# Editing a minibinder against glucose-1-phosphate adenylyltransferase

The target, glucose-1-phosphate adenylyltransferase from Pentapetalae (possibly a single domain): MMPKYMQDTMMLGADYYETDAEVASLLAEGRVPIGIGENTKIKDCIIDKNARIGKNVVIANSAGIQEADRSLEGFYIRSGVTIILKNSVIQDGFVI

The starting binder, 72 residues long: SSRNRVYIYDPKEGGKKYLVVFLREDDDTYIKVKKDLKTKKFSREYVSLKEMKKIMKKETGGYPVYSSRLIV

Here is the predicted structure of the unmutated complex.
Amino acid sequence: MMPKYMQDTMMLGADYYETDAEVASLLAEGRVPIGIGENTKIKDCIIDKNARIGKNVVIANSAGIQEADRSLEGFYIRSGVTIILKNSVIQDGFVI
Amino acid sequence: SSRNRVYIYDPKEGGKKYLVVFLREDDDTYIKVKKDLKTKKFSREYVSLKEMKKIMKKETGGYPVYSSRLIV
């Protein structure tokens, strides 16, 4: 079942998982844990493995961009669908 | 060298009905993710590099979009 904060989205998961202690350590270092942070909303997305998506992120493509190569920022847009790349980091508060 | 490779093509049948993305798992293994752009339904399957190339060859209108490297 797709969570309430994700619409029309395929998430491929992770190759490994971080313990609560590891997540606390990552956050203390200002890093983004594997998974999806609090208050993040995601629509029309394909999320490859081990993506690190921060808190308060909006992935909605509200501008209706059909094609984009933002691979240096961790994503592509194709046919209006956002493709979050493997092992990418999407910082807290980022808006797509 | 980059391990994040994405191949995207527009399906031949009507052009804008499906999005197909091949996501690299390793040198010989890709995940094929197919989205029906009308119904919003997804499917996925693991395919070999050889099978991915066969699918792209059969599906005129496909084109690779090179993703260059791991983003960390």
């Amino acid at each position: 079942m797709m969570p309430k904060y994700m619409q029309d989205t395929m998430m491929l998961g992770a190759d490994y998982y971080e313990t609560d202690a590891e997540v606390a350590s990552l956050l203390a270092e200002g890093r983004v844990p594997i998974g999806i942070g609090e208050n993040t909303k995601i629509k029309d997305c394909i999320i490859d493995k081990n993506a690190r998506i921060g808190k308060n992120v909006v992935i909605a493509n509200s501008a209706g961009i059909q094609e984009a190569d933002r691979s240096l920022e961790g994503f592509y847009i194709r046919s209006g669908v956002t493709i979050i790349l493997k092992n990418s980091v999407i910082q807290d508060g980022f808006v797509i | 060298s980059s391990r994040n490779r994405v191949y995207i093509y527009d399906p031949k049948e009507g052009g804008k009905k499906y999005l197909v993305v091949f996501l690299r798992e390793d040198d010989d293994t890709y995940i094929k993710v197919k989205k029906d752009l009308k119904t919003k339904k997804f499917s996925r399957e693991y395919v070999s590099l050889k099978e991915m190339k066969k699918i792209m060859k059969k599906e005129t209108g496909g084109y690779p979009v090179y993703s260059s490297r791991l983003i960390v």

The site combines the target's nonpolar Met10, Leu12, Ile46, Val81 and Ile83 with its charged Asp44, Asp48, Lys49, Arg78 and Lys86. The binder meets it with four strands and adjoining loops. Every structure and outcome here comes from computation, with nothing measured. Residues belong to the binder unless marked as the target's.

## The tail and the strands

Ile71→Val + Val72→Gln alters two tail residues with no steady hold on the target. Is it true that predicted binding changes very little from the start?

It is. Gln72 settles against target Asn87 to no evident benefit, and the starting design remains the current lead.

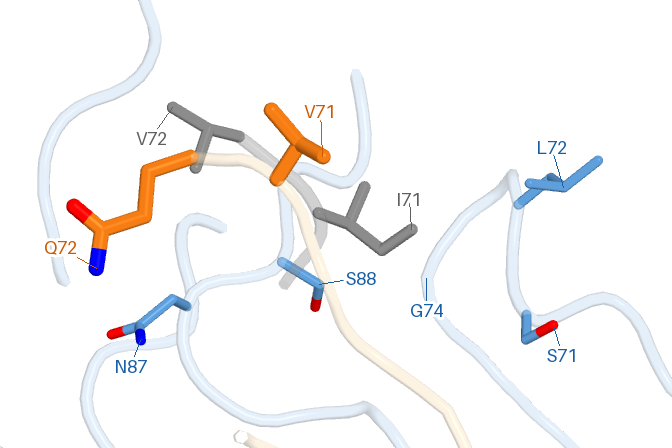
Ile71→Val + Val72→Gln near target Leu72 and Asn87, with old side chains gray, new ones orange and target residues blue. Throughout, dashed lines are the polar contacts of just the one model drawn; the description keeps to bonds found in a majority of the models.

Pro11→Leu + Ile31→Thr replaces a first-strand proline without steady target contact and a third-strand isoleucine that grazes target Leu12 and Lys49. Does it strengthen or weaken the modelled complex?

It strengthens it, and this design becomes the current lead. Leu11 makes no steady contact and Thr31 only brushes target Leu12. Elsewhere, Lys35 gains a hydrogen bond to the backbone of target Asp8, while Glu25 leaves the like-charged target Asp15 and stops packing against target Lys49. Less repulsion may help, as may removing a proline from a strand, but neither edit is tested alone.

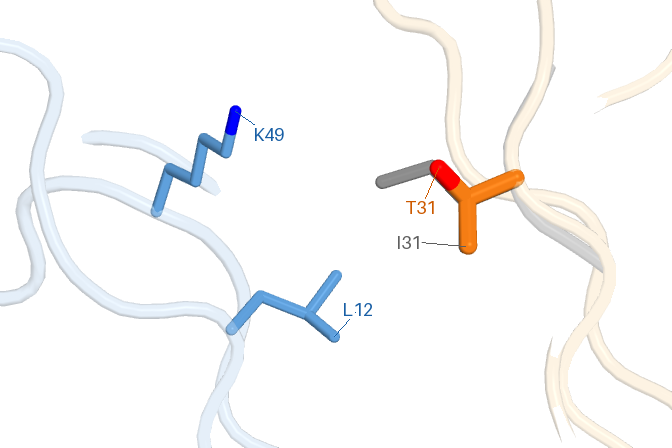
Ile31→Thr beside target Leu12 and Lys49.

## Around target Tyr76, Ser79 and Val81

Loop residue Leu37 rests on target Ser79, Arg69 pairs with target Asp69 and leans on target Tyr76, and Ile71 has no steady partner. Is Leu37→Gly + Arg69→Lys + Ile71→Ala worth making?

Probably not: binding is predicted to fall sharply. The binder can no longer be placed reliably, so its new contacts are unknown. Glycine removes a side chain and may loosen the loop, making it a plausible but unproven cause.

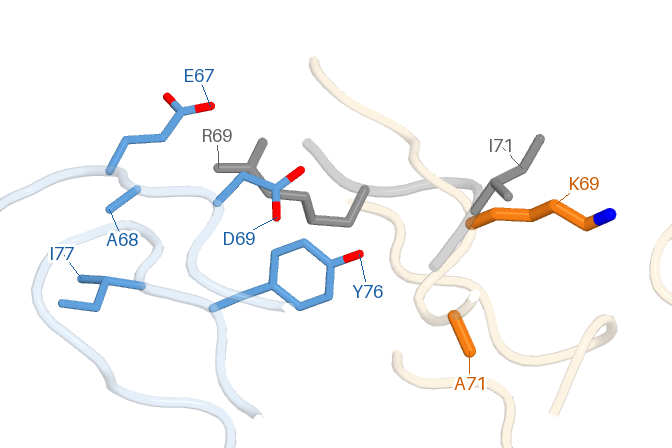
Arg69→Lys + Ile71→Ala near target Asp69 and Tyr76, with the variant laid onto the earlier pose.

Arg24→Met + Lys35→Leu + Arg69→Lys again edits the partner of target Asp69 and Tyr76. Arg24 makes a backbone hydrogen bond to target Lys86, and Lys35 bonds to target Asp8 and Asp44. True or false: predicted binding hardly moves?

False; it improves, and all three edits enter the current lead. Met24 keeps the backbone bond, Lys69 has no steady contact, and Leu35 packs against target Val81. Burying nonpolar surface may outweigh the two lost salt bridges, though the credit belongs to the edits as a set.

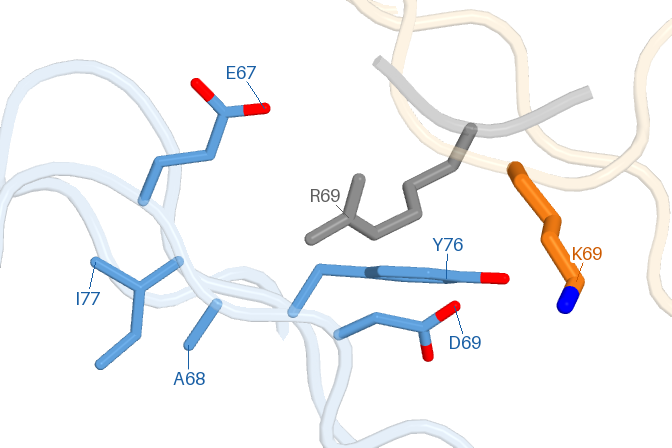
Arg69→Lys beside target Asp69 and Tyr76.

## The edge at target Met10, and the tail

Arg44 lies on target Met10 and Leu12, close to the like charge of target Lys49, while Lys69 and Ile71 lack steady contacts. Does Arg44→Glu + Lys69→Arg + Ile71→Val strengthen or weaken the complex?

Neither, by prediction, so the current lead stays. Glu44 just grazes target Met10, the edited tail residues remain free, and Glu25 loses its salt bridge to target Lys86. These losses may cancel any relief from repulsion.

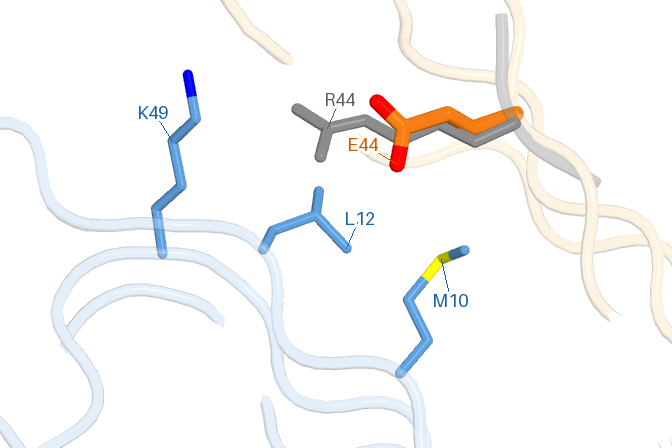
Arg44→Glu beside target Met10, Leu12 and Lys49.

Ser68 brushes target Tyr76, and the next two residues hold nothing steadily. Would Ser68→Lys + Lys69→Arg + Leu70→Ser pay off?

Not for binding; no change is expected. Only Lys68 finds a partner, forming a salt bridge with target Asp69. On a mobile tail, such a pair may barely repay the cost of displacing water.

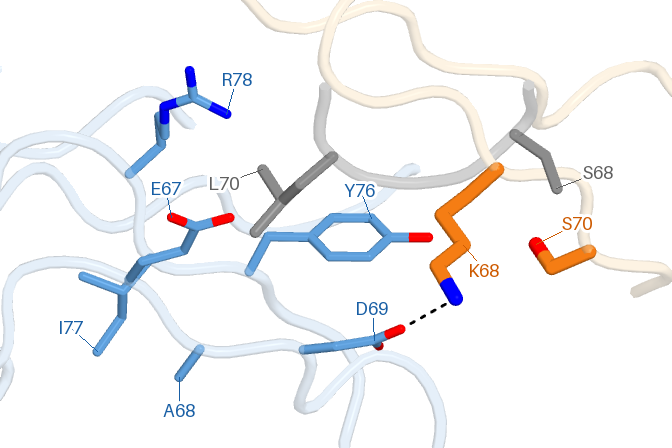
Ser68→Lys + Leu70→Ser near target Asp69 and Tyr76.

Asp10→Pro + Arg44→Phe + Lys69→Phe removes Asp10's salt bridge to target Arg78 and hydrogen bond to target Ser79. It also replaces the arginine on target Met10 and Leu12, and an idle tail lysine. Is it true that this makes little difference?

In the prediction, yes. Pro10 skims target Ser79, Phe44 lies on target Met10, and Phe69 stays free. Ile8 gains target Ile83, while Val33 loses target Ile46 and Glu25 its bridge to target Lys86. The contacts do not explain why so many losses are tolerated.

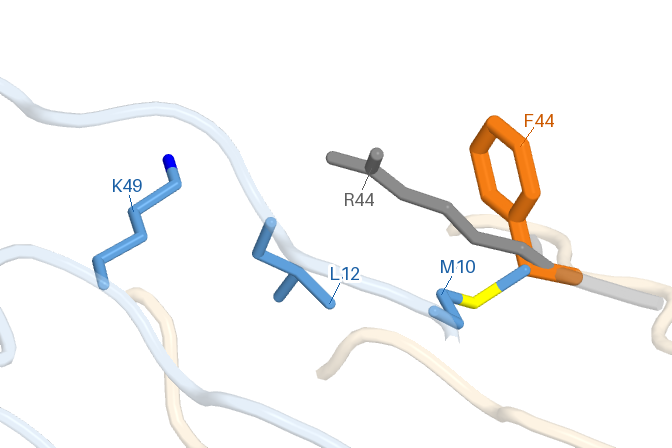
Arg44→Phe beside target Met10, Leu12 and Lys49.

Lys34→Ile + Arg44→Glu changes a lysine with no steady contact and that same arginine over target Met10 and Leu12. Does the modelled complex tighten or loosen?

It does neither. Ile34 stays off the target, Glu44 packs against target Met10, and Glu25 again loses its bridge to target Lys86. Position 44 seems fairly indifferent to charge.

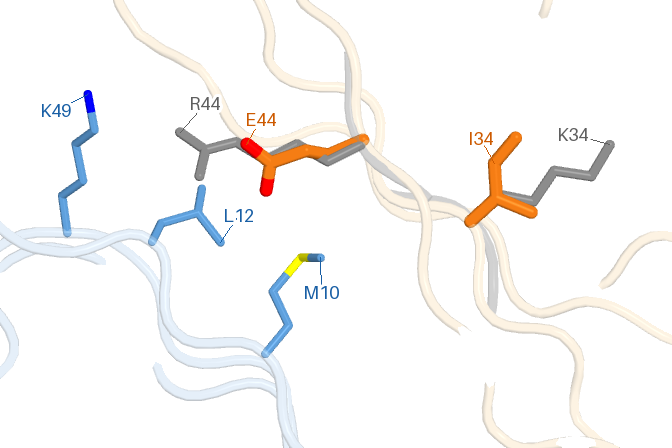
Lys34→Ile + Arg44→Glu with target Met10, Leu12 and Lys49.

## The nonpolar patch at target Ile46 and Val81

On the second strand, Leu19 presses against target Arg78 and Val81; on the fourth, Tyr46 grazes target Lys49. Is Leu19→Gln + Tyr46→Asn worthwhile?

Probably not; binding is predicted to fall. Gln19 keeps target Val81 and hydrogen-bonds to the backbone of target Arg78, but Asp10 loses its salt bridge, Leu37 leaves target Ser79, and Glu25 nears target Asp15. A polar amide may suit this patch poorly, although Asn46 could also contribute.

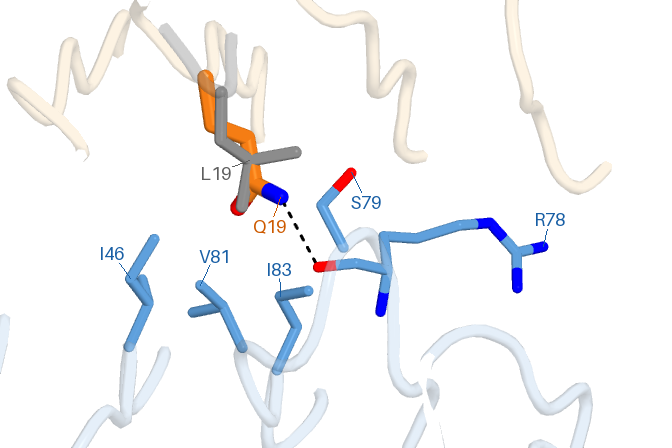
Leu19→Gln among target Ile46, Arg78 and Val81.

Leu19→Phe + Glu25→Phe + Phe42→Met revisits the leucine on target Arg78 and Val81. Glu25 forms salt bridges with target Lys49 and Lys86, and Phe42 covers target Asp8, Thr9, Met10 and Ile46. True or false: predicted binding stays near that of the current lead?

False; it deteriorates greatly. Phe19 adds target Ile46 and Ile83, and Phe25 meets target Lys49 through packing and a backbone hydrogen bond. However, both salt bridges vanish, Met42 misses target Asp8, and Leu37 slips off target Ser79. Crowding, lost charge pairing or the missing ring at 42 could each be responsible.

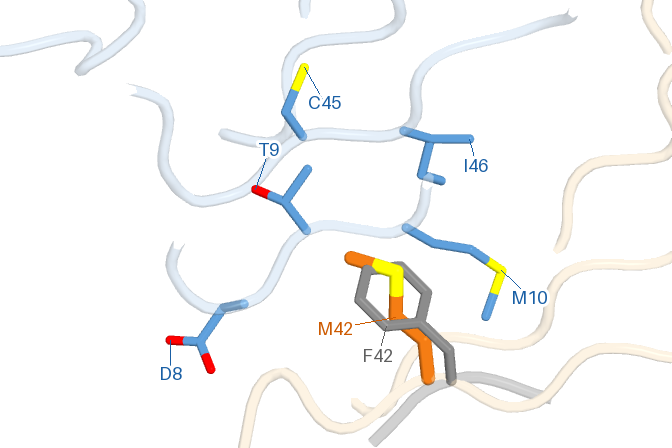
Phe42→Met beside target Asp8, Thr9, Met10 and Ile46.

Val33 sits on target Met10 and Ile46, Arg44 lies on target Met10 and Leu12, and Tyr46 skims target Lys49. Does Val33→Asp + Arg44→Glu + Tyr46→His strengthen or weaken the complex?

It is predicted to weaken it severely, leaving no trustworthy arrangement to inspect. Since Glu44 is tolerated in other designs, suspicion falls on burying Asp33's charge against nonpolar side chains, though His46 is not cleared.

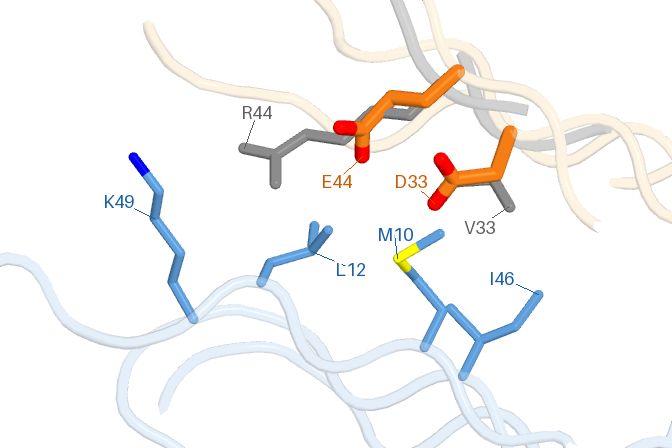
Val33→Asp + Arg44→Glu near target Met10, Leu12 and Ile46.

Leu37 rests against target Ser79, whereas Lys69 and Val72 have no steady partners. Is there anything to gain from Leu37→Met + Lys69→Val + Val72→Phe?

No change in binding is expected. Met37 packs against target Val81, Val69 stays free, and Phe72 brushes target Asn87. Unlike glycine, methionine may preserve the bulk this loop needs.

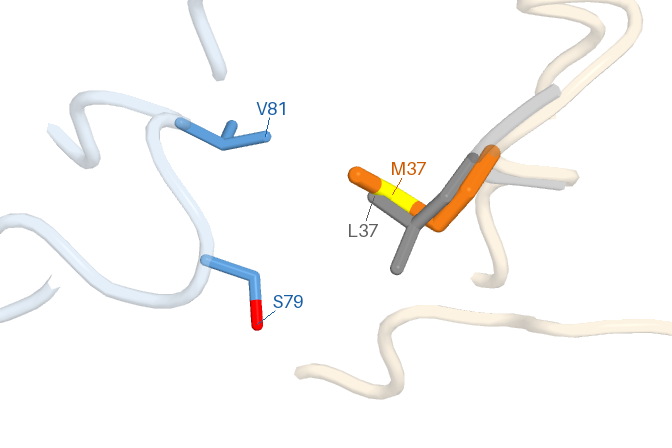
Leu37→Met beside target Ser79 and Val81.

## The charged rim and the tail

Glu25→Arg + Ser68→Lys reverses a charge that pairs with target Lys49 and Lys86 but sits near target Asp48, and replaces the serine grazing target Tyr76. Is it true that predicted binding barely shifts?

It is. Arg25 loses both bridges and faces the like charge of target Lys49, while Lys68 skims target Asp69 and Ser71. New contacts, from Tyr66 to target Asp69 and Leu70 to target Leu85, may compensate, or the bridges may be worth little.

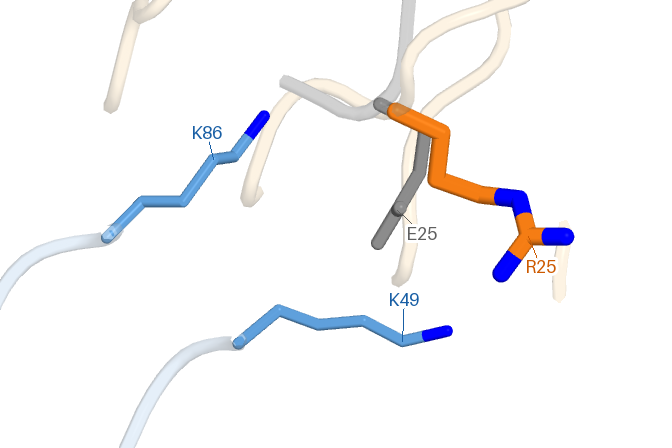
Glu25→Arg beside target Lys49 and Lys86.

Lys69→Arg + Ile71→Val swaps two unengaged tail residues for similar ones. Is the computed complex stronger or weaker?

Neither. Arg69 only grazes target Ser71 and Val71 stays free, presumably too small a difference to matter.

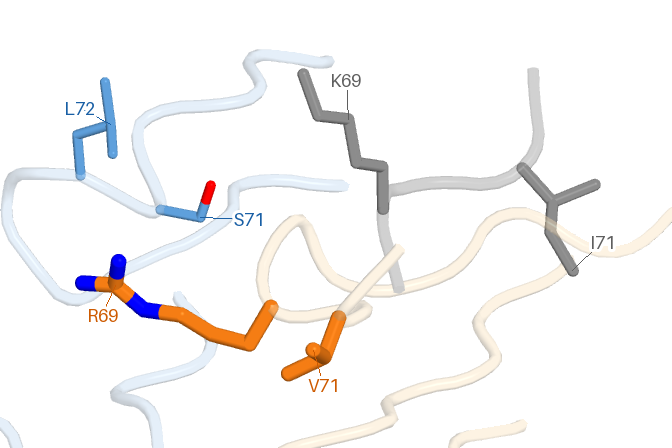
Lys69→Arg + Ile71→Val near target Ser71 and Leu72, with the old binder laid onto the new pose.

Ser68 lightly touches target Tyr76, and Leu70 has no steady contact. Is Ser68→Lys + Leu70→Ser worth a try?

Not for binding, which is predicted to stay level. Lys68 merely brushes target Tyr76 and Ser70 holds nothing, suggesting that the salt bridge seen earlier from Lys68 is fleeting.

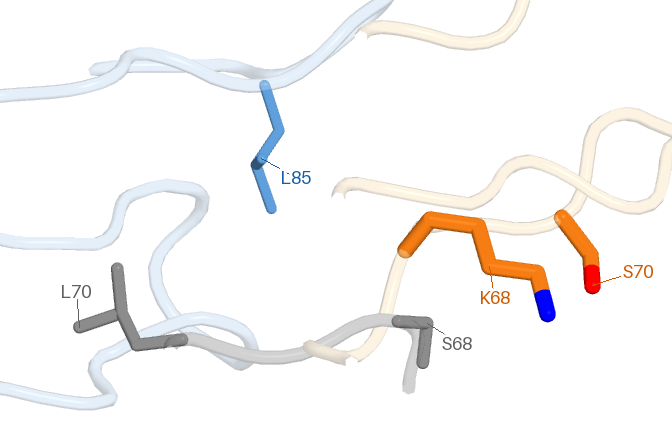
Ser68→Lys + Leu70→Ser with target Leu85, the old binder laid onto the new pose.

Leu70→Ser + Val72→Gln makes two unengaged tail residues polar. True or false: predicted binding is much the same?

True. Neither new residue finds a steady partner. Ile8 gains target Ile83 and Glu25 loses its bridge to target Lys86, shifts that seem minor or offsetting.

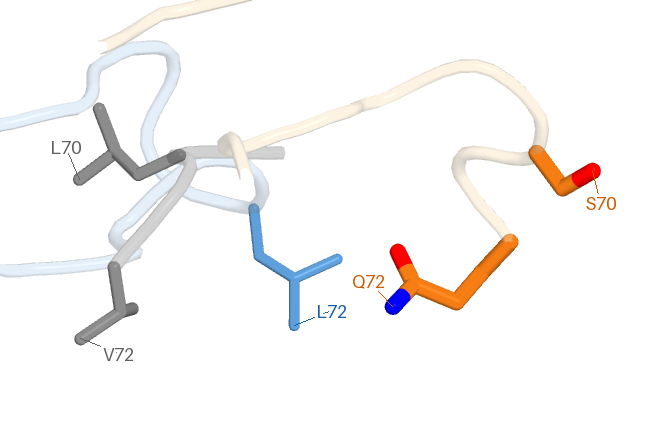
Leu70→Ser + Val72→Gln with target Leu72, the old binder laid onto the new pose.

Lys69→Arg + Leu70→Ser also replaces residues without steady contacts. Does it strengthen or weaken the modelled complex?

It does neither. Arg69 lies against target Ser71, Ser70 stays free, and Ile71 reaches target Asn87, but these tail contacts appear to add little.

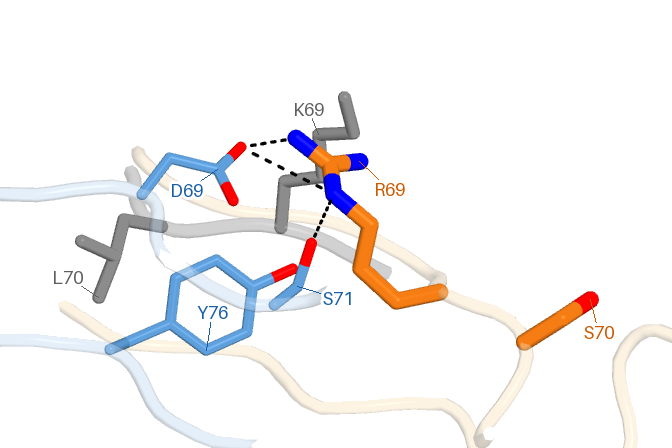
Lys69→Arg + Leu70→Ser near target Asp69, Ser71 and Tyr76, with the old binder laid onto the new pose.

## The whole interface

The best design carries Pro11→Leu + Arg24→Met + Ile31→Thr + Lys35→Leu + Arg69→Lys and is predicted to bind far better than the start.

Its sequence: SSRNRVYIYDLKEGGKKYLVVFLMEDDDTYTKVKLDLKTKKFSREYVSLKEMKKIMKKETGGYPVYSSKLIV

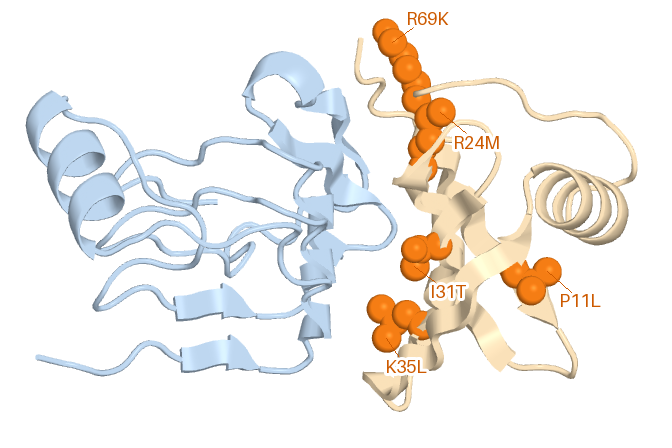
The final complex, with the target pale blue, the binder pale orange and side chains that differ from the start as orange spheres.

The predictions favor a nonpolar face across the binder's strands: leucines at 19 and 35 against target Val81, and Val33 and aromatic Phe42 over target Met10 and Ile46, with leucine or methionine at loop position 37. Around this face, Asp10, Glu25 and Lys40 supply salt bridges and Met24 a backbone hydrogen bond, although positions 10, 25 and 44 and the tail can accept substitutions.

They disfavor designs that make position 19 polar, put a charge at 33, strip 37 to glycine, or combine phenylalanines at 19 and 25 with methionine at 42. Because these edits come in groups, each single-position preference remains an inference.